Client: The target is an FHA domain-containing protein from a Planctomycetota bacterium.

Target sequence: MSTETWILKDFFVQFGRMPKEEFLEKFDGGFLLVRFRDTPPLVVSLLRDPKFQLLIGSDEDCDLDFIGDPTLDPEHCKLVYHEGFKGWTVEDLDTSFGTHLDGDRLSAARPTLLRNRSVFKPGGGLTELQFYEAESLQARIAQSGVTRSLKRNKAPKDEGE

Starting minibinder: MKTLYKFKYERDGFKFIARVKIQGYDEDSGLDLYRFKIRYTDSLRILLVDVPVEEKDIKKKAKELFEEFYKEFKKTQ

Backbone model:
């Protein structure tokens, strides 16, 4: 089992037409949609694994490192899967600028539940991560993929005589 | 925990780094659990895998994971 990242546009192209059951079999955990400055948005896969955790910060030893965000501590926040309630939490690691979840600054060292589509911002707001449950992201990309497919396929190709 | 091992790879003009840190202990295998982070150096694209292996096999495993990552990376280039 592995965590991987994709550029958001490529993720839609690669998985947007995948049947729901196949998608959820391949991705049985969650996702982060990451927006960082002017870089292309990313999708990060999250695992339903009792030992799953991600360290986020500015240090290259982090699992997700945002070196270009000067408002991040070297080890800034931690995302952890909890088998007991089958969900993910985020925890600020007692940082200078803090971590904000849906606009509220988190108490240091206190894991807080991520709800579907919750947005957390470590530091000063240059880095934004939005949590999706896999079914929720699948529904969103499948609807976008269907819309694009319908627009592209509404006229048969007449030029292939 | 800090990076214990760092390996550099280059393929078709793209540069990658594998960083390995100890993540814990795997009771089922009796081996240390290592976290492998394979990263394309010019973006935030990564692969993270936790693997119970003997320390002597870390370099070989890092190369395996790089090959898996590169195979997927190449599809989007």
């Amino acid at each position: 089992m592995s965590t991987e990242t994709w550029i958001l546009k490529d993720f839609f192209v690669q998985f947007g037409r995948m049947p729901k059951e196949e998608f959820l079999e391949k991705f049985d955990g969650g996702f982060l949609l990451v927006r960082f400055r002017d870089t292309p948005p990313l999708v990060v896969s999250l695992l339903r694994d009792p030992k799953f955790q991600l360290l986020i910060g500015s240090d290259e030893d982090c699992d997700l490192d945002f070196i270009g965000d000067p408002t991040l501590d070297p080890e800034h926040c931690k995302l952890v899967y909890h088998e007991g309630f089958k969900g993910w939490t985020v925890e600020d690691l007692d940082t200078s600028f803090g971590t904000h979840l849906d606009g509220d600054r988190l108490s240091a060292a206190r894991p807080t539940l991520l709800r579907n589509r919750s947005v957390f911002k470590p530091g000063g707001g240059l880095t934004e991560l939005q949590f999706y449950e896999a079914e929720s992201l699948q529904a969103r990309i499948a609807q976008s993929g269907v819309t694009r497919s319908l627009k592209r396929n509404k006229a048969p190709k007449d030029e292939g005589e | 925990m800090k990076t214990l091992y760092k390996f550099k790879y280059e393929r078709d003009g793209f540069k990658f780094i594998a960083r390995v840190k100890i993540q814990g202990y795997d009771e089922d295998s009796g081996l240390d659990l290592y976290r492998f982070k394979i990263r394309y150096t010019d973006s935030l694209r990564i692969l993270l895998v936790d693997v119970p292996v003997e320390e002597k096999d870390i370099k070989k495993k890092a190369k395996e994971l790089f090959e898996e990552f590169y195979k997927e990376f190449k599809k989007t280039q």

Consultant: Every structure and binding effect discussed here is computed, not measured.

Client: Binder D50, on strand 4, has no steady contact with the target. Is D50N likely to hurt the interaction?

Consultant: No, it is predicted to help. N50 hydrogen-bonds to the backbone of target K51 and rests against F52, which binder R35 and L48 now reach too. An amide can donate a hydrogen bond where a carboxylate cannot, and shedding a negative charge probably suits this acidic surface. This design becomes the template, the best so far, on which further changes are made.

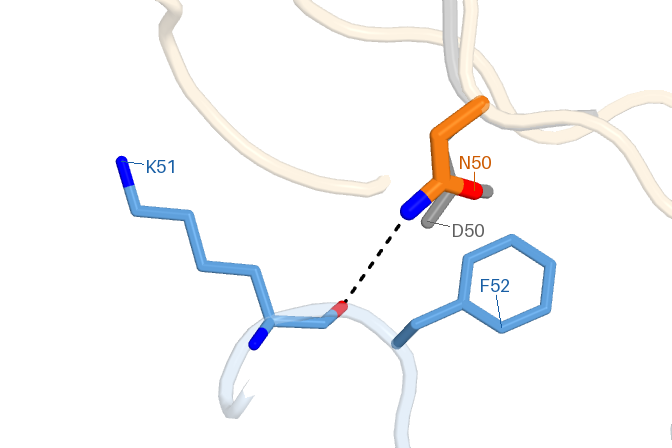
D50N beside target K51 and F52, with the old side chain gray, the new one orange and target residues blue. These views use one predicted model apiece and draw its polar contacts as dashes; the text counts only contacts that most of the models share.

Client: K2, in a binder loop, only grazes target D61. Is K2R an upgrade over the template?

Consultant: No, it is a sideways move in the predictions. R2 forms a salt bridge with D61, but an ion pair at the binder's tip, probably exposed to water, may be worth little. The template keeps K2.

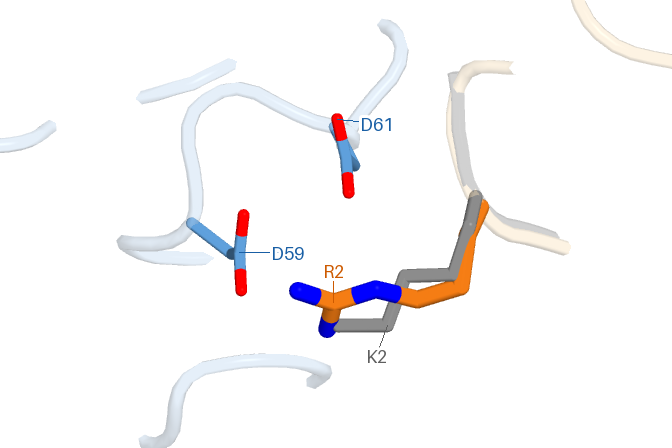
K2R with target D59 and D61.

Client: Binder R39, on strand 3, pairs with target D65. Loop residue L44 lies against target F36, L42 and F66, and L48 on strand 4 against T3, F52 and D63. Does K2R+R39N+L44I+L48I lose affinity?

Consultant: Yes, predicted affinity is lost, so the template stays. N39 gives up the salt bridge, and I44 leaves the hydrophobic patch, making only a backbone hydrogen bond to target T5. I48 keeps leucine's contacts, while R2 hardly reaches D61. Positions 39 and 44 are the likelier culprits, though neither is isolated.

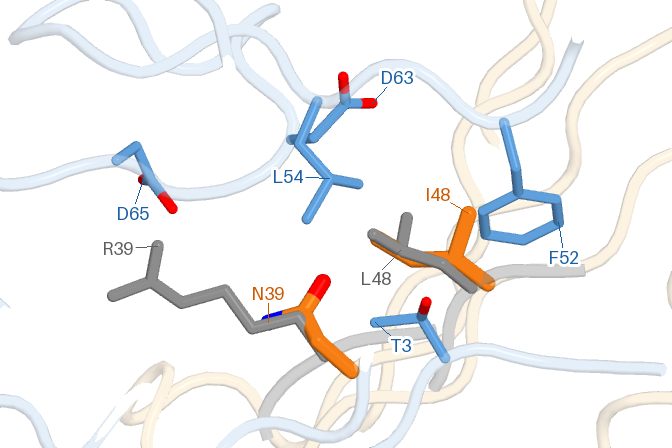
L48I and R39N with target T3, F52, L54, D63 and D65.

Client: On binder strand 2, R19 forms a salt bridge with target E60, and Q23 skims K51. Does R19T+Q23E+L44A+N50L leave binding unchanged?

Consultant: No, modelled binding goes down sharply. T19 loses E60, and A44 retains only F66 of the hydrophobic patch. L50 touches target K51 and F52 without the hydrogen bond, and E23 remains marginal. Binder K21 also loses its bridge to D63. These losses probably add up, and the design is dropped.

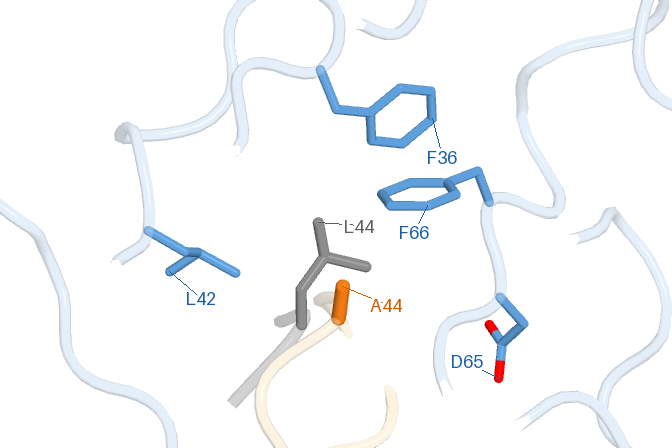
L44A with target F36, L42, D65 and F66.

Client: R45, in the binder loop before strand 4, hydrogen-bonds to the backbone of target T5. What would you expect R45K to do to binding strength?

Consultant: Probably nothing. K45 only brushes target T5 and I7, and binder T76 slips off D10. A long, positive side chain seems adequate even without that hydrogen bond. The template keeps R45.

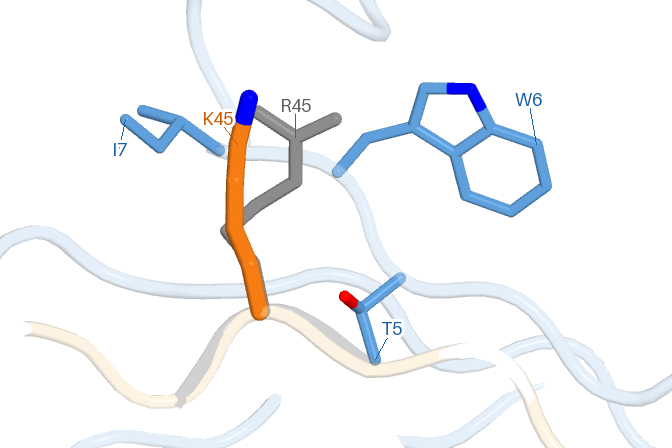
R45K with target T5, W6 and I7.

Client: Binder L48 pairs its backbone with target T3, and its side chain sits among T3, F52 and D63. Is L48W likely to hurt?

Consultant: Yes, the predicted damage is large. The binder shifts, with W48 pairing with target E4 instead and contacting T5, V44, L54, D63 and L64. Binder R35 loses its hydrogen bond to the Q53 backbone. The indole appears too bulky for leucine's place, and its new contacts do not make up for the displaced strand. L48 stays.

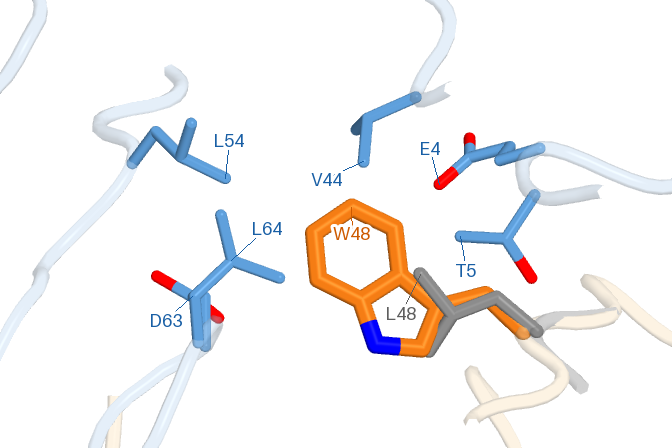
L48W with target E4, T5, V44, L54, D63 and L64, the old binder overlaid on the new pose.

Client: Binder R19 and R39 pair with target E60 and D65. I46, on strand 4, lies against T5 and pairs with its backbone, while T76, on the helix, touches D10. Is R19E+R39Y+I46Q+T76S an upgrade?

Consultant: No, it is a steep predicted downgrade, and the template stands. E19 puts a negative charge near target D61, and Y39 finds no lasting partner. Q46 keeps the backbone pairing and adds a hydrogen bond to the D63 backbone, and S76 still touches D10. Losing both arginines is the most plausible cause.

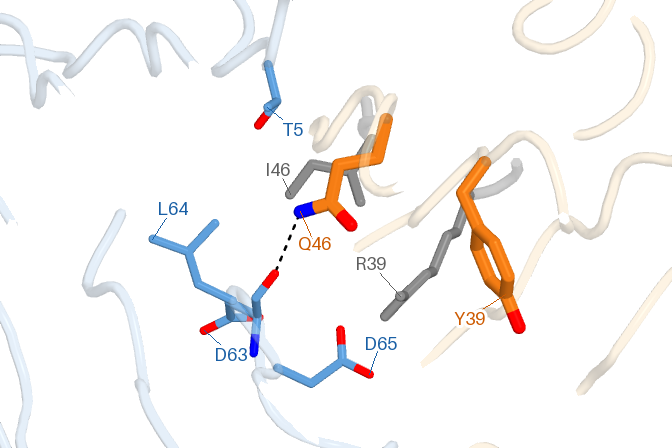
I46Q and R39Y with target T5, D63, L64 and D65.

Client: Take binder R19 alone, lying along target E60 and pairing with its charge. Does R19D lose affinity?

Consultant: Yes, computed affinity falls. D19 makes no stable contact, and the bridge from binder R39 to target D65 disappears too. A short acid can neither reach nor complement this acidic loop, which suggests that position 19 contributed to the losses with threonine and glutamate as well. R19 stays.

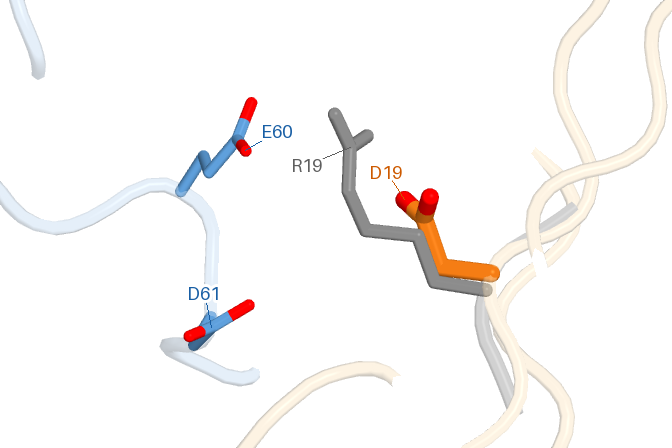
R19D with target E60 and D61.

Client: Binder I46 meets target T5 through both backbone and side chain. Does I46E leave binding unchanged?

Consultant: Yes, it is about unchanged in the model. E46 keeps the backbone hydrogen bonds, although it gives up the side-chain packing and sits near the like charge of target D65. Binder L44 gains a backbone bond to T5. Position 46 apparently works mainly through its main chain. The template keeps isoleucine.

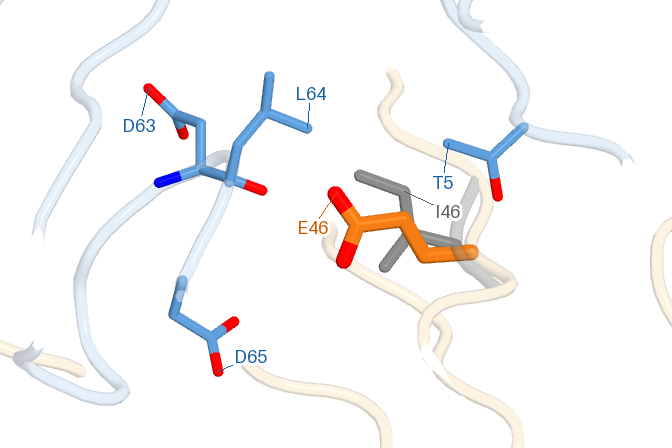
I46E with target T5, D63, L64 and D65.

Client: Binder K2 grazes target D61, L44 covers the hydrophobic patch, and R45 and N50 bond to the backbones of T5 and K51. What would you expect from K2R+L44A+R45E+N50H?

Consultant: Probably much weaker binding, so none of it is kept. R2, A44 and H50 make only glancing contacts, and E45 leans on target I7 instead of bonding to T5. Binder R35 loses F52 and Q53, and K21 its bridge to D63. Both ends of strand 4 seem to loosen, but no single change can be blamed.

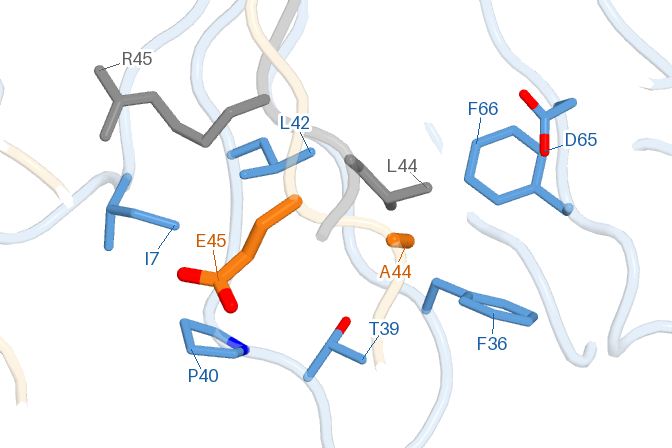
L44A and R45E with target I7, F36, L42, D65 and F66.

Client: Binder L44 rests on target F36, L42 and F66. Is L44Q alone likely to hurt?

Consultant: No, the predicted interaction stays about the same. Q44 still lies against both phenylalanines and adds a hydrogen bond to the backbone of target D65. Reach may matter more here than pure hydrophobicity, which would fit the poorer contacts of alanine and β-branched isoleucine. With no gain, the template keeps L44.

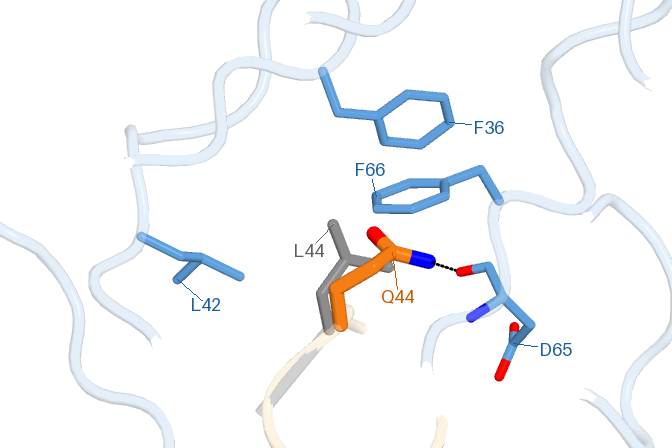
L44Q with target F36, L42, D65 and F66.

Client: Is R45A, at the binder arginine that bonds to the target T5 backbone, an upgrade?

Consultant: No, it is a predicted downgrade. A45 has no steady partner, binder I46 loses its backbone pairing with T5, and L48 comes away from target T3 and F52. Since lysine is tolerated, a long, positive side chain may help hold the neighboring strand in place. R45 stays.

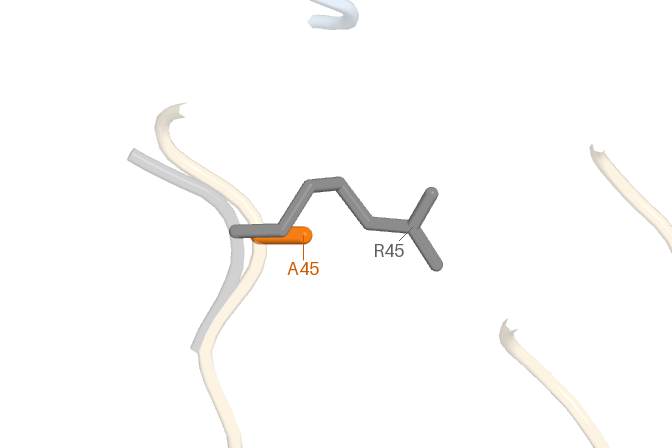
R45A with the old binder overlaid on the new pose and no target residue close enough to draw.

Client: Binder R35, on strand 3, bridges to target D63, bonds to the Q53 backbone and touches F52. M1 lightly touches D61 and E75, while R45 and N50 make their backbone-directed bonds. Does M1H+R35W+R45H+N50F lose affinity?

Consultant: Yes, a great deal of predicted affinity, and the template is retained. W35 contacts target D61 and hydrogen-bonds to D63, but that acid loses its salt bridges from both positions 35 and 21. H45 touches I7 and F50 touches target L47 and F52, without the former hydrogen bonds. H1 stays peripheral. The rings seem poor substitutes for these polar links, though their effects cannot be separated.

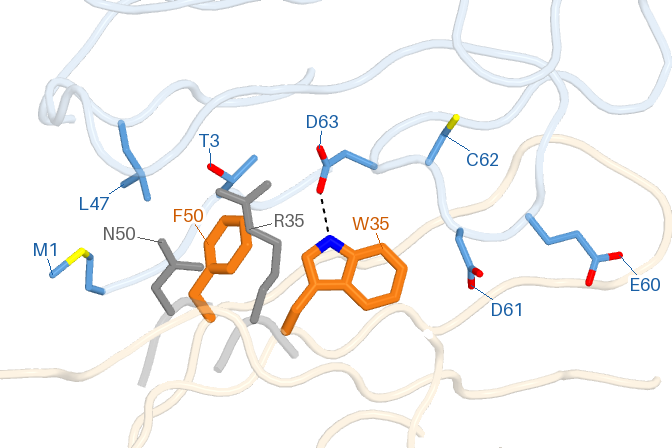
R35W and N50F with target T3, L47, E60, D61, C62 and D63.

Client: Binder K37, on strand 3, bonds to the backbones of target E60 and C62 and pairs with D65. Y25 skims K51, R45 bonds to T5, and binder L47 lies against E4. Does Y25W+K37Y+R45A+L47M leave binding unchanged?

Consultant: No, modelled binding drops steeply. No reliable bound arrangement emerges, so new contacts cannot be read. R45A is already unfavorable alone, and tyrosine probably cannot replace a lysine amine serving several partners. The design is discarded.

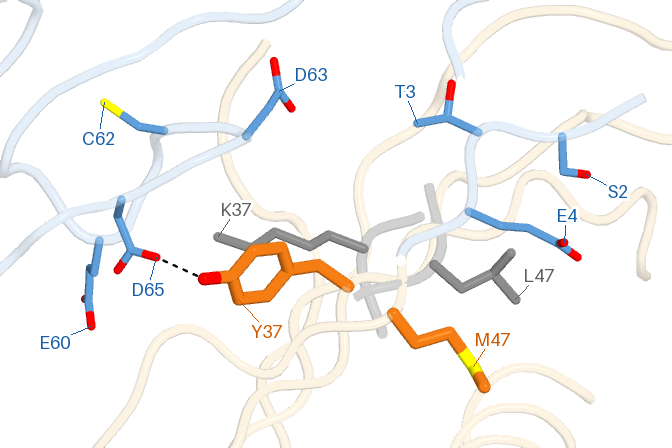
K37Y and L47M with target E4, E60, C62, D63 and D65.

Client: Binder K21, on strand 2, bonds to the target D61 backbone and pairs with D63, alongside K37 and R39 at the same acidic loop. K2 is at its fringe. What would you expect from K2Q+K21I+K37F+R39K?

Consultant: Probably a severe weakening. Q2 and I21 have no lasting contacts, F37 merely rests against target D63, and binder R19 loses E60. K39 does preserve the bridge to D65. Putting hydrophobic groups in place of two lysines likely leaves the loop's acids and carbonyls short of partners. The template stands.

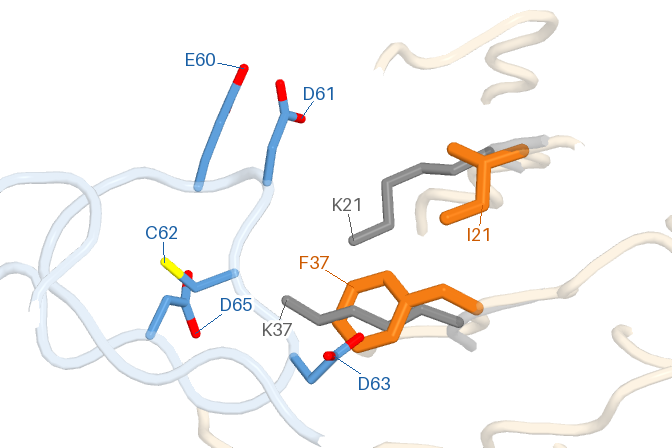
K37F and K21I with target E60, D61, C62, D63 and D65.

Client: Binder R35, L48 and N50 all touch target F52, while K2 grazes D61. Is K2Y+R35H+L48Q+N50Y likely to hurt?

Consultant: Yes, the prediction is much worse, and the design is set aside. The model cannot place the binder with confidence, so contacts offer no explanation. Disturbing three neighbors of F52 at once is a plausible cause.

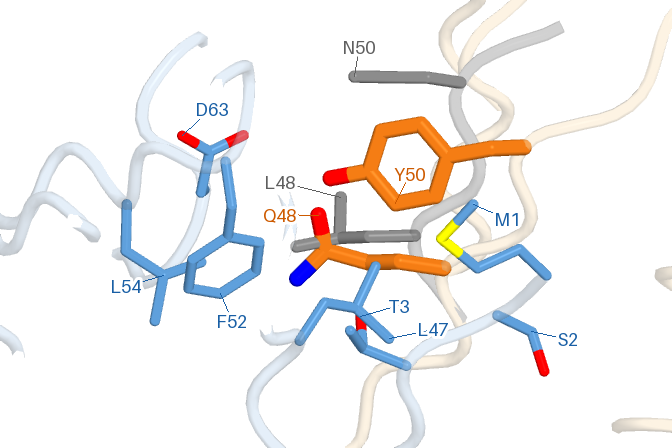
L48Q and N50Y with target T3, L47, F52, L54 and D63.

Client: Binder L44 covers the hydrophobic patch, and L47 lies against target E4. On the helix, E72 only just reaches target E4 and Q14, and T76 touches D10. Is L44M+L47W+E72K+T76E an upgrade?

Consultant: Yes, it is a predicted upgrade. M44 contacts target L42, D65 and F66, with a backbone bond to T5. W47 lies across S2 and E4 and hydrogen-bonds to S2. K72 forms a salt bridge with E4, as binder R45 now does too. E76 bonds to Q14, though it sits near the like charge of D10. Better pairing around E4 may explain the gain, but no one change can claim it. All four enter the template.

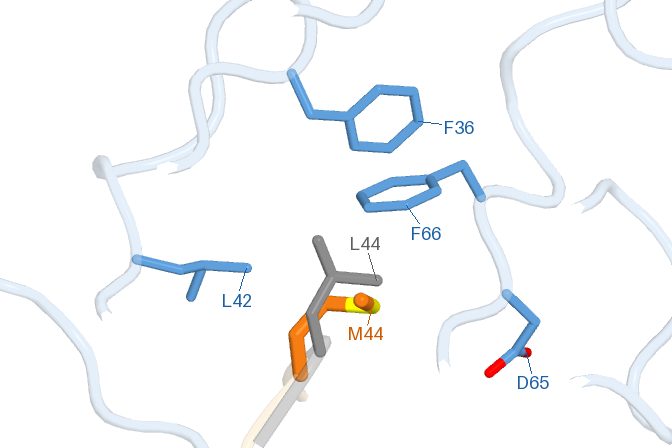
L44M with target F36, L42, D65 and F66.

Client: In this template, binder R35 and R39 pair with target D63 and D65, Q23 skims K51 and Q53, and L48 touches T3, F52 and D63. Does Q23K+R35A+R39L+L48I lose affinity?

Consultant: Yes, predicted affinity falls heavily. A35 and L39 lose their partners, and both I48 and binder N50 come off target F52. K23 picks up a salt bridge to D63, apparently too little to replace two arginines. The template stays.

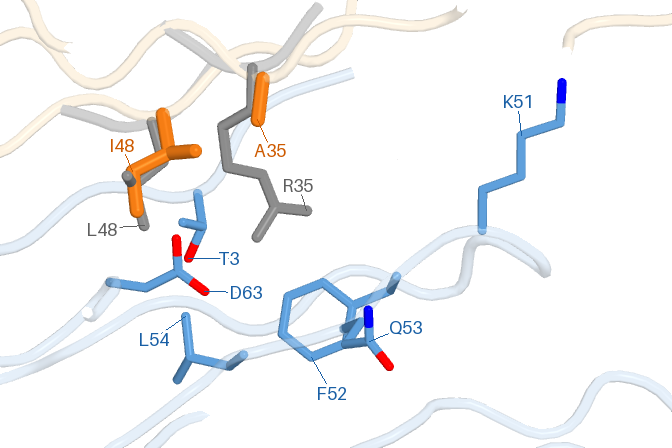
L48I and R35A with target T3, K51, F52, Q53, L54 and D63.

Client: Which design is best overall?

Consultant: The one carrying L44M+L47W+D50N+E72K+T76E. It is predicted to bind far better than the start, with a confidently modelled interface.

Its sequence: MKTLYKFKYERDGFKFIARVKIQGYDEDSGLDLYRFKIRYTDSMRIWLVNVPVEEKDIKKKAKELFEEFYKKFKKEQ

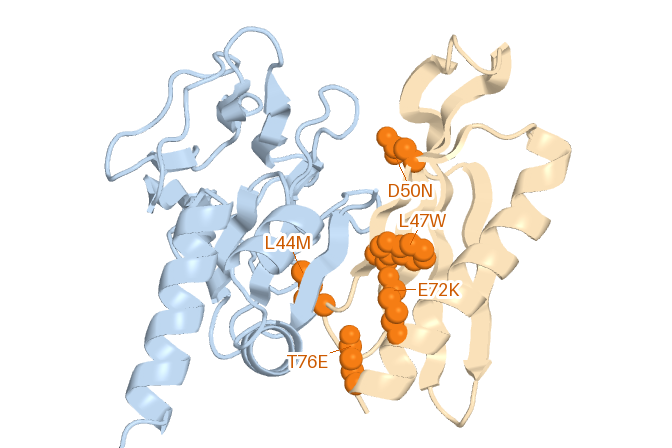
The whole final complex, with the target pale blue, the binder pale orange and side chains that differ from the start as orange spheres.

Client: What does this target want from a binder?

Consultant: The predictions favor long, positive side chains at binder positions 19, 21, 35, 37 and 39, facing the target's acidic stretch from E60 to D65. Only R19 is tested alone, so the case for the others rests on contacts and combined changes.

They also favor backbone pairing from binder positions 46 and 48 to target T5 and T3. Position 46 tolerates a different side chain, whereas 48 does best with leucine and 45 with arginine or lysine. Position 44 suits leucine, methionine or glutamine, each reaching target F66, and 50 suits asparagine, bonding to the K51 backbone. W47 and K72 beside target E4 are favored as part of a group.

The things to avoid are an acid at 19, alanine at 45, tryptophan's bulk at 48 and, less certainly, alanine at 44 or uncharged replacements for the residues facing the acidic loop.